# Designing an antibody Fv against succinate dehydrogenase assembly factor 2

Target, from Algiphilus (possibly a single domain): MRRYTGRMTDTSIPRELRWRLRRGMKELDLVLTRWAEDCYAEASDESRQAFHALLDQEDPDLWSWLMGYRPPPPGVIADMIDDLRRYR

Starting antibody: VH: QVQLQQSGPRLVRPSQTLSLTCAISGDSIDAGFSWNSWIRQSPSRGLEWLGRTTLFGEPFNEYAVSVKSRITVNPDTSRNQFTLQLNSVTPEDTALYYCARPDVDIGFRKNFYWGQGTLVTVSS VL: QSALTQPASVSGSPGQSITISCTGTSSDVGKYYLFTWYQQHPDKAPKVLLYYNDGRPSGVSSRFSGSKSGNTASLTISGLQAEDQADYHCSSVTSKGLQVFGGGTKLTVL

Folding the sequences together gives this model.
């Protein structure tokens, strides 16, 4: 066996990111953590930066954008909100 | 083509429980971050949002204050449907009941799929 | 009683413009959040006419426009046509995310 990797089971994300995902709102934490665990490691650098920019926003704003009560800021935030709403 | 098909009784006696079912085809109930809502309409009250269940790992339910003590909305992922249960009904609960679900592909609140409506009469 | 107030009825002649208002009755409704307008023809489910105060879904005529000032949203229909005769409902959310509807406005095209 020259080499083996568990790519099917590699779902880890950076420890610092996991800390930022513990925001205290159950519904929001679930949405953000699920995308991060499934998508972050294979996302482009641009998508990773957009996700971090999203995490810099306040929870009431994130929730309002995700639920569609208010439009998100155009650009990378809006694109990430759309991705989160479509992701299972 | 997403479709919502409603079923349930048209006549319910006062003090009993009104139960309606909304079956989803063309989409999975837990696809995306989506809402599954019940709305009713009567001549005297117009449109009234009753509540919703939102699925993401587990259900998160929100209910209108006016019915919060009597209402339950339950998802059933195995049957791809969600239900309304309204306890202790009175004639004031007589209305046309709709289920509704957003078109998640184009974004929340831009379009909704609606069930065909169920006129429920609460009468002795 | 609805947390959003609409006139019960409005009328206009073909080719005219009309405006339907929708006003939040508390500081918690409509002040911080966006309005949705629904059009409903008889025996049909409502359909989204405008979202986020003034956004138009694909397929909705540019004759329909919206605005918001303070806690009052306005729907304007220009170039009124016979098929515009319908009920019009406004909707918004409370600060706790609970959806509310106005009482509805019946538009008659004369």
């Amino acid at each position: 066996m020259r080499r083996y990797t568990g790519r099917m089971t590699d779902t880890s994300i950076p420890r610092e990111l996991r800390w930022r995902l513990r925001r205290g709102m159950k519904e929001l934490d679930l949405v953000l953590t699920r995308w991060a665990e499934d998508c972050y490691a294979e996302a482009s650098d641009e998508s990773r930066q957009a996700f971090h920019a999203l995490l810099d926003q306040e929870d009431p704003d994130l929730w309002s954008w995700l639920m569609g009560y208010r439009p998100p800021p155009p650009g990378v935030i809006a694109d990430m909100i759309d991705d989160l709403r479509r992701y299972r | 083509q997403v479709q919502l098909q409603q079923s349930g009784p048209r006549l319910v006696r006062p003090s009993q429980t009104l139960s309606l079912t909304c079956a989803i085809s063309g989409d999975s109930i837990d696809a995306g971050f989506s809402w599954n809502s019940w709305i009713r309409q009567s001549p005297s009250r117009g449109l009234e949002w009753l509540g919703r269940t939102t699925l993401f790992g587990e259900p998160f339910n929100e209910y209108a204050v006016s019915v919060k003590s009597r209402i339950t909305v339950n998802p059933d992922t195995s049957r791809n449907q969600f239900t309304l249960q309204l306890n202790s009904v009175t004639p004031e609960d007589t209305a046309l009941y709709y289920c509704a679900r957003p078109d998640v592909d184009i974004g929340f609140r831009k379009n909704f799929y609606w069930g065909q409506g169920t006129l429920v009469t609460v009468s002795s | 009683q609805s947390a959003l107030t609409q006139p019960a009825s409005v009328s206009g002649s073909p080719g005219q413009s009309i405006t339907i208002s929708c006003t939040g009755t508390s500081s918690d409704v409509g002040k911080y959040y966006l309005f949705t307008w629904y059009q409903q023809h008889p025996d049909k489910a409502p359909k989204v006419l405008l979202y986020y105060n003034d956004g138009r879904p694909s397929g909705v005529s540019s004759r329909f426009s919206g605005s918001k000032s303070g806690n009052t949203a306005s729907l304007t229909i220009s170039g009124l046509q016979a098929e515009d005769q319908a009920d019009y409902h406004c909707s918004s959310v409370t600060s706790k995310g609970l959806q509310v509807f106005g009482g509805g406005t019946k538009l008659t095209v004369l």

The target site combines hydrophobic helical residues (Val31, Trp63, Leu66, Met67), a loop spanning Gly68 to Pro72, and charged residues including Glu27, Asp82 and several arginines. Numbering is sequential along each chain, and "heavy-chain" and "light-chain" mark antibody residues. All structures and outcomes here come from computation rather than experiment.

## Trial 1

Problem: What follows from mutating heavy-chain Gly32 to Ile and Phe33 to Tyr, plus light-chain Tyr33 to Met?

Solution: The variant is predicted to bind worse. Neither it nor the start has a reliable pose, so contacts cannot explain why.

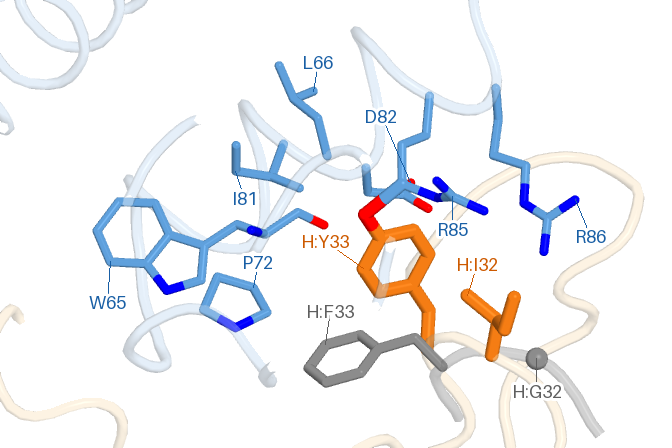
Heavy-chain Gly32 to Ile and Phe33 to Tyr, old binder overlaid on the new pose, with old side chains gray, new ones orange and target residues, including Leu66 and Arg85, blue. Throughout, dashed lines are the polar contacts of just the one model drawn; only those that persist from model to model count as bonds in the text.

## Trial 2

Problem: How do heavy-chain Asp30 to Trp and Phe56 to Met fare with light-chain Tyr52 to Leu and Gly97 to Phe?

Solution: Computed binding goes down, again without interpretable contacts. The start remains the current lead.

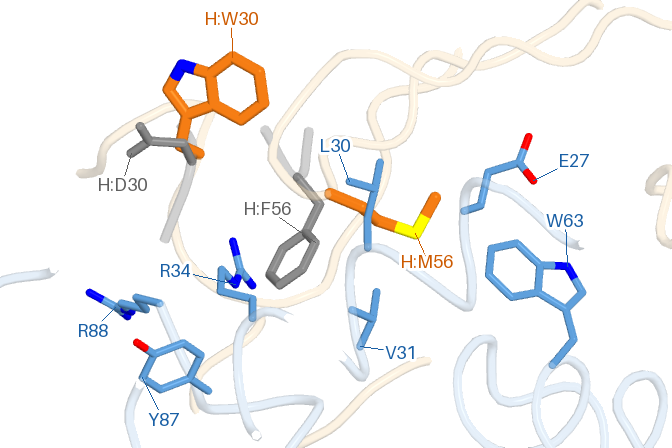
Heavy-chain Asp30 to Trp and Phe56 to Met, with target Glu27, Trp63 and Arg88.

## Trial 3

Problem: What about heavy-chain Phe56 to Gln with light-chain Leu34 to Tyr and Val93 to Ile?

Solution: The set is predicted to be deleterious and is dropped. The pose remains too uncertain to suggest a cause.

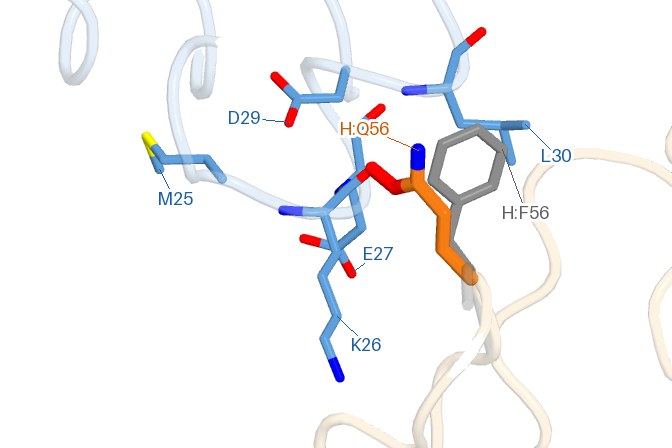
Heavy-chain Phe56 to Gln, old binder overlaid on the new pose, with target Lys26 and Glu27.

## Trial 4

Problem: What follows from heavy-chain Gly32 to Leu and Ile106 to Ser, plus light-chain Tyr52 to Trp?

Solution: The variant is predicted to bind better and becomes the current lead. A defined pose emerges, with light-chain Trp52 hydrogen-bonding to the target's Gly68 backbone and lying against its Arg70 and Pro71. The broad indole plausibly suits this loop. Heavy-chain Leu32 meets target Arg34, while heavy-chain Ser106 makes no consistent contact. No single mutation can be credited.

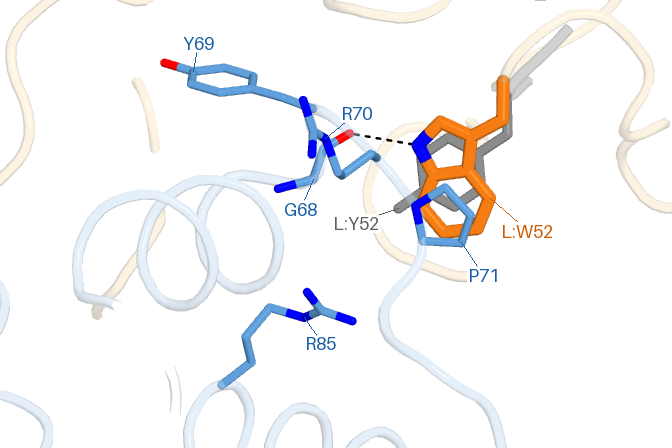
Light-chain Tyr52 to Trp, with target Gly68, Arg70 and Pro71.

## Trial 5

Problem: How do heavy-chain Phe33 to Glu and Phe56 to Glu fare with light-chain Trp52 to Leu?

Solution: Computed binding falls sharply, and the pose becomes uncertain. In the current lead, heavy-chain Phe33 rests on target Val31, Leu66, Met67 and Arg85, and heavy-chain Phe56 on target Glu27, Val31 and Trp63. Carboxylates probably suit these largely hydrophobic patches poorly, and leucine cannot supply the indole's hydrogen bond.

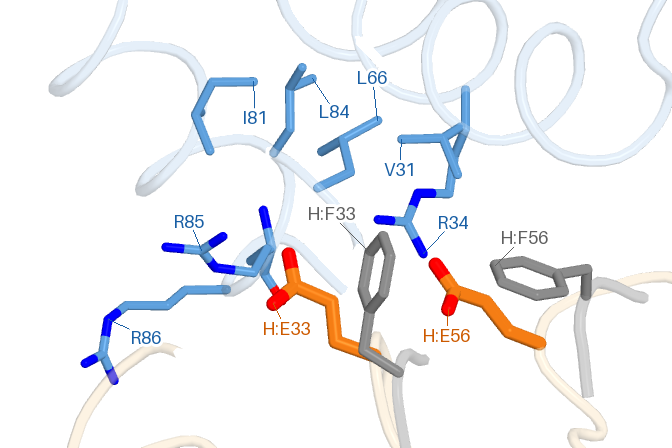
Heavy-chain Phe33 to Glu and Phe56 to Glu, overlaid on the earlier pose, with target Val31 and Leu66.

## Trial 6

Problem: What happens with heavy-chain Asp105 to Glu and Phe108 to Lys, plus light-chain Trp52 to Tyr?

Solution: These are predicted to impair binding, leaving no reliable pose. Heavy-chain Asp105's salt bridge to target Arg86 may suffer, as may the tryptophan's loop contacts. Lysine also puts positive charge where heavy-chain Phe108 meets target Met67, Gly68 and Arg85.

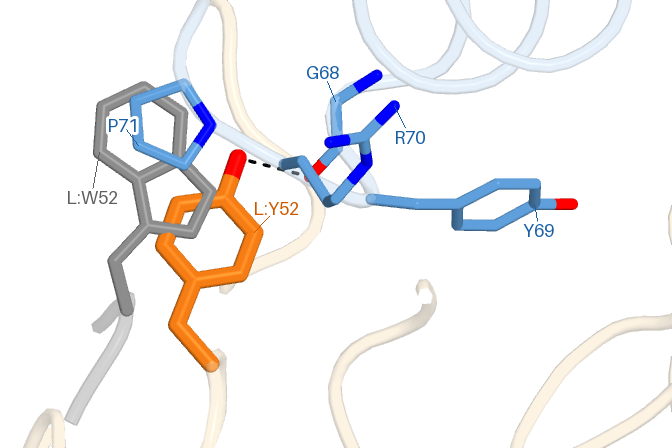
Light-chain Trp52 to Tyr, with target Gly68 through Pro71.

## Trial 7

Problem: What about heavy-chain Gly107 to Lys with light-chain Tyr33 to Glu and Leu34 to Ala?

Solution: Computed binding rises sharply, making this the current lead. Light-chain Glu33 keeps tyrosine's contact with target Tyr69, adding a hydrogen bond to target Ser64 and a salt bridge to Arg70. Light-chain Ala34 gains a backbone hydrogen bond with target Tyr69, perhaps because a smaller residue allows closer approach. Heavy-chain Lys107 has no steady partner. Elsewhere, heavy-chain Asp30 pairs with target Arg88, while heavy-chain Phe108 loses its earlier packing.

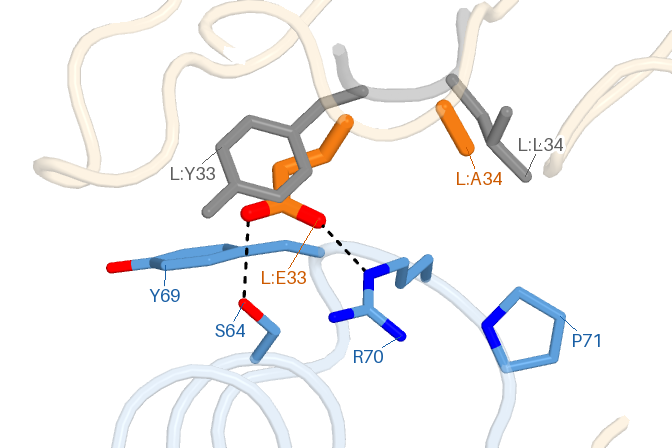
Light-chain Tyr33 to Glu and Leu34 to Ala, with target Ser64, Tyr69 and Arg70.

## Trial 8

Problem: How do heavy-chain Ala31 to Ser, Gly57 to Trp and Glu58 to Arg fare?

Solution: The variant is predicted to bind far worse. The new tryptophan reaches target Val31, Arg34, Trp63 and Met67, and the arginine pairs with target Glu27. However, the pose shifts and heavy-chain Asp30 loses target Arg88, so the rearrangement may cost more than these contacts return.

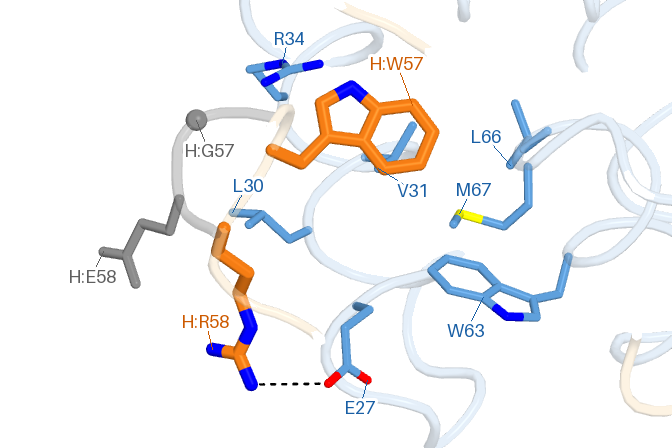
Heavy-chain Gly57 to Trp and Glu58 to Arg, with target Glu27, Arg34 and Trp63.

## Trial 9

Problem: What follows from heavy-chain Leu32 to Tyr with light-chain Ala34 to Gly and Ser95 to Arg?

Solution: The set is predicted to be strongly deleterious. In a shifted pose, the tyrosine bonds to the target's Leu66 backbone but lacks leucine's contacts with target Tyr87 and Arg88. Light-chain Gly34 loses the backbone bond to target Tyr69, possibly through added flexibility.

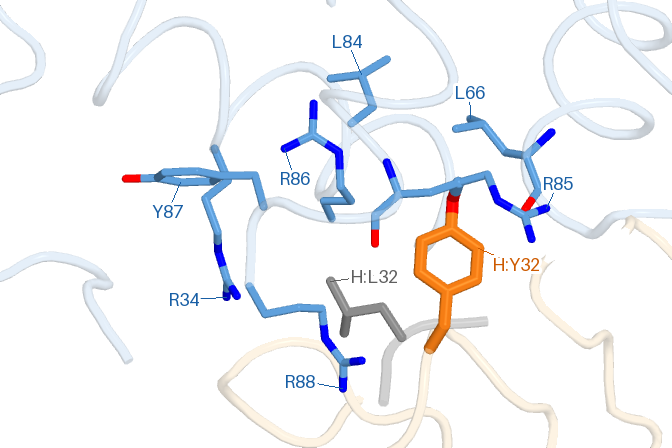
Heavy-chain Leu32 to Tyr, with target Leu66, Arg85 and Tyr87.

## Trial 10

Problem: What about heavy-chain Leu32 to Lys and Thr54 to Asp, plus light-chain Glu33 to Leu and Gly97 to Ala?

Solution: Computed binding drops steeply, with no dependable pose. Likely causes include removing glutamate's polar bonds to target Ser64 and Arg70, and placing a charge where heavy-chain Thr54 meets target Met67.

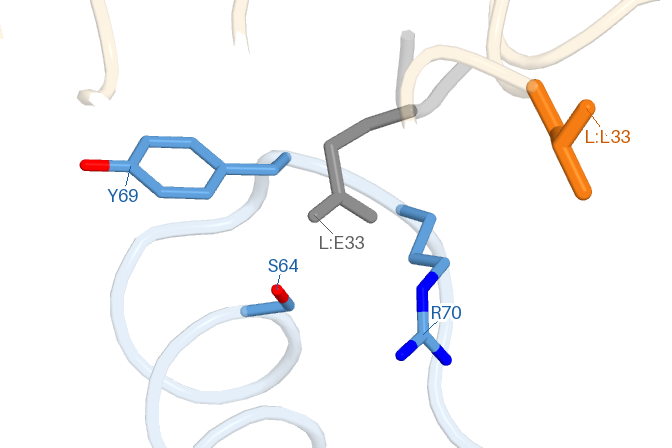
Light-chain Glu33 to Leu, overlaid on the earlier pose, with target Ser64 and Arg70.

## Trial 11

Problem: What happens with heavy-chain Leu55 to Tyr and Asp105 to Glu, plus light-chain Trp52 to Tyr?

Solution: These are predicted to impair binding greatly, and the pose shifts. Light-chain Tyr52 still touches target Gly68 and Pro71 but loses the backbone hydrogen bond and packing against target Arg70. Both heavy-chain positions make little or no contact, suggesting, without proving, that the tryptophan matters most.

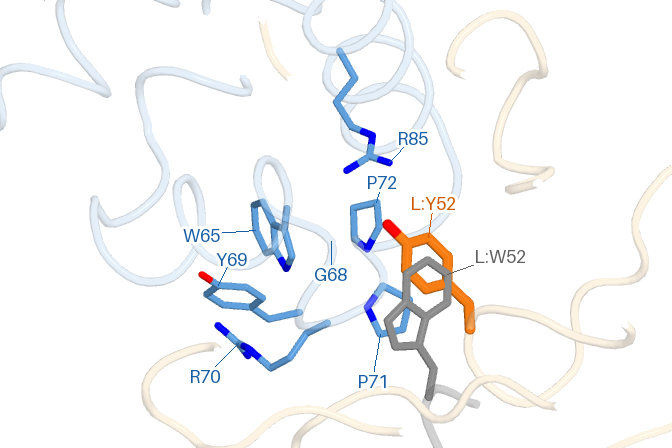
Light-chain Trp52 to Tyr, with target Gly68, Arg70 and Pro71.

## Trial 12

Problem: How do heavy-chain Phe60 to Ile and Lys110 to Asn fare with light-chain Lys96 to Ser?

Solution: The variant is predicted to bind much worse. Isoleucine keeps contact with target Glu27 but loses Trp63 and Met67, probably lacking the ring's reach. Both replaced lysines only graze the target.

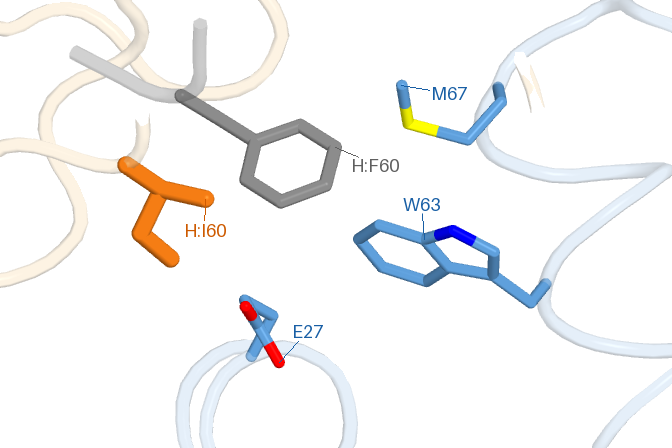
Heavy-chain Phe60 to Ile, with target Glu27, Trp63 and Met67.

## Trial 13

Problem: What follows from heavy-chain Phe33 to Tyr, Arg52 to Ser and Phe60 to Glu, plus light-chain Lys96 to Glu?

Solution: Computed binding goes far down, and the pose is unreliable. Heavy-chain Glu60 may repel target Glu27, while the tyrosine's hydroxyl may be costly to bury near target Leu66.

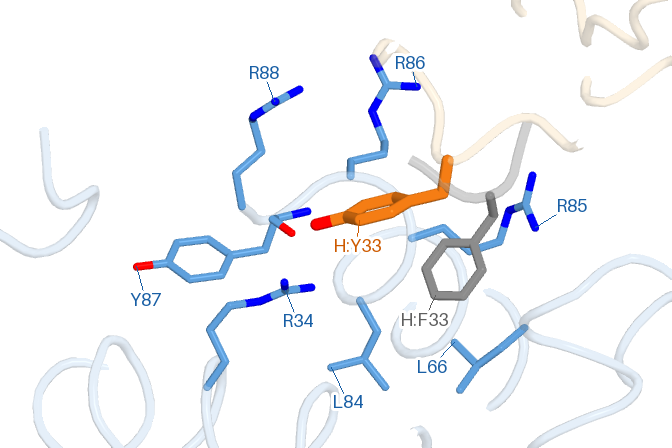
Heavy-chain Phe33 to Tyr, overlaid on the earlier pose, with target Leu66 and Arg85.

## Trial 14

Problem: What about heavy-chain Thr54 to Ser and Pro59 to Gln, plus light-chain Glu33 to Tyr?

Solution: The set is predicted to be deleterious. Tyrosine lies against target Ser64, Tyr69 and Arg70 without glutamate's hydrogen bond or salt bridge, so packing seems a poor substitute. Serine, lacking threonine's methyl group, loses target Met67.

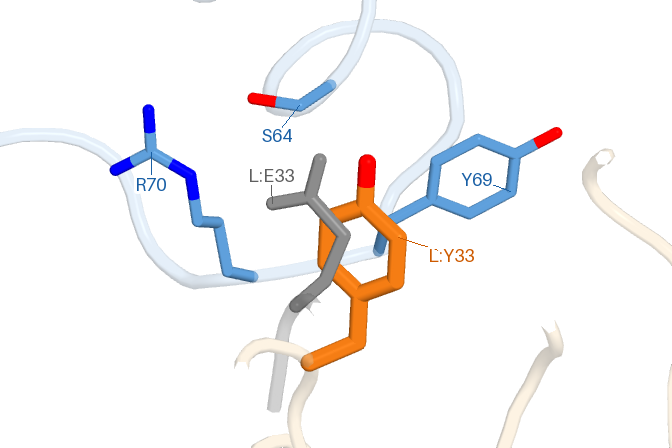
Light-chain Glu33 to Tyr, with target Ser64, Tyr69 and Arg70.

## Trial 15

Problem: What happens with heavy-chain Trp35 to Gln, Phe56 to Leu and Gly57 to Trp, plus light-chain Gly55 to Arg?

Solution: The variant is predicted to bind far better and becomes the current lead. Heavy-chain Trp57 now nestles against target Leu30, Arg34, Tyr87 and Arg88. The same mutation features in trial 8, so context apparently matters: the smaller heavy-chain Leu56, which keeps target Glu27 but releases Trp63, may make room. Heavy-chain Gln35 preserves the hydrogen bond to the target's Met67 backbone, light-chain Arg55 reaches target Pro71, and heavy-chain Ser106 gains hydrogen bonds to target Asp82 and Arg86.

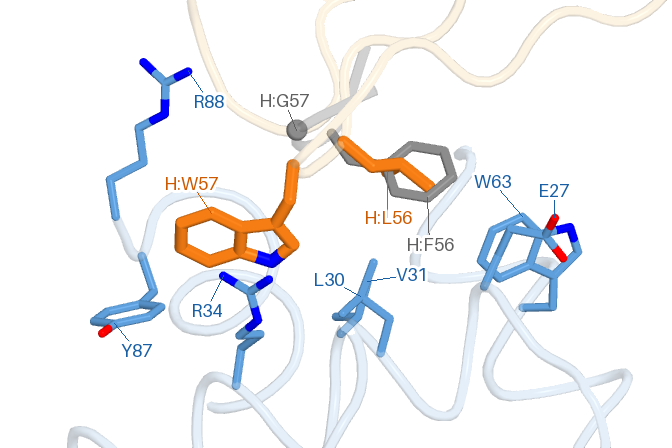
Heavy-chain Phe56 to Leu and Gly57 to Trp, with target Glu27, Leu30, Arg34 and Tyr87.

## Trial 16

Problem: How do heavy-chain Gln35 to Phe and Ser106 to Met fare with light-chain Tyr32 to Leu?

Solution: They are predicted to impair binding severely, probably because each removes hydrogen bonds. Phenylalanine loses the bond to the target's Met67 backbone, and methionine those to target Asp82 and Arg86. Leucine forfeits tyrosine's entire network with target Pro60, Asp61 and Arg70.

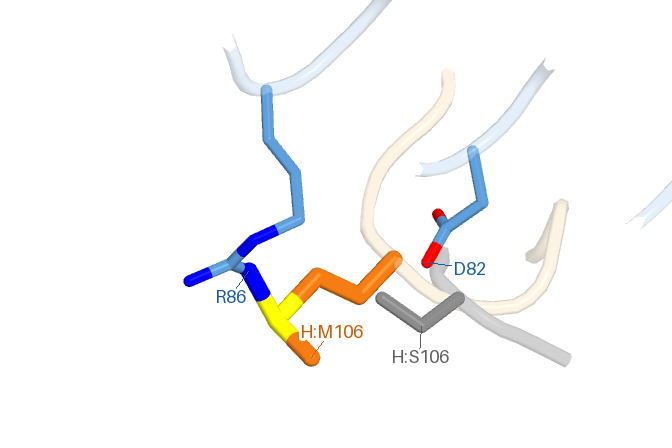
Heavy-chain Ser106 to Met, with target Asp82 and Arg86.

## Trial 17

Problem: What follows from heavy-chain Phe33 to Pro and Glu58 to Gly, plus light-chain Tyr32 to Glu?

Solution: Computed binding falls greatly, plausibly from losing two well-placed aromatic rings. Proline retains only target Met67 among phenylalanine's partners, and light-chain Glu32 makes just a backbone hydrogen bond to target Arg70.

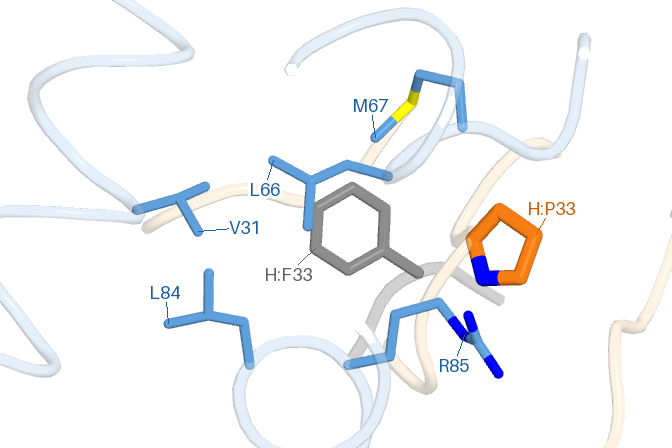
Heavy-chain Phe33 to Pro, with target Val31, Leu66, Met67 and Arg85.

## What this target wants

The best design comes from trial 15 and also carries the mutations of trials 4 and 7: VH: QVQLQQSGPRLVRPSQTLSLTCAISGDSIDALFSQNSWIRQSPSRGLEWLGRTTLLWEPFNEYAVSVKSRITVNPDTSRNQFTLQLNSVTPEDTALYYCARPDVDSKFRKNFYWGQGTLVTVSS VL: QSALTQPASVSGSPGQSITISCTGTSSDVGKYEAFTWYQQHPDKAPKVLLYWNDRRPSGVSSRFSGSKSGNTASLTISGLQAEDQADYHCSSVTSKGLQVFGGGTKLTVL

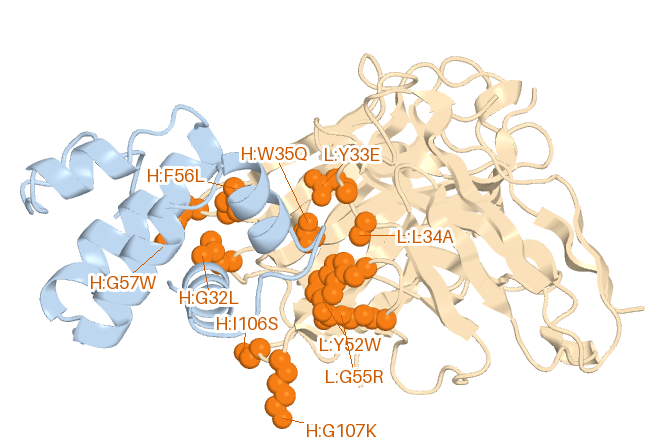
The final complex, target pale blue and binder pale orange, with side chains differing from the start as orange spheres.

Because mutations always come in groups, individual preferences are inferred. On the target's helical face, the predictions favor aromatic packing from heavy-chain Phe33, Phe60 and, alongside Leu56, Trp57. Along the target's Gly68 to Pro71 loop, they favor light-chain Tyr32 and Trp52, which both pack and hydrogen-bond, with acidic light-chain Glu33 facing target Arg70 and a small alanine next to it. Polar heavy-chain Asp30, Gln35 and Ser106 secure target Arg88, the Met67 backbone, and Asp82 with Arg86, respectively.

The predictions disfavor charges against the hydrophobic patch, smaller replacements for the anchoring rings, nonpolar substitutes for hydrogen-bonding residues, and new contacts that come at the expense of the established pose.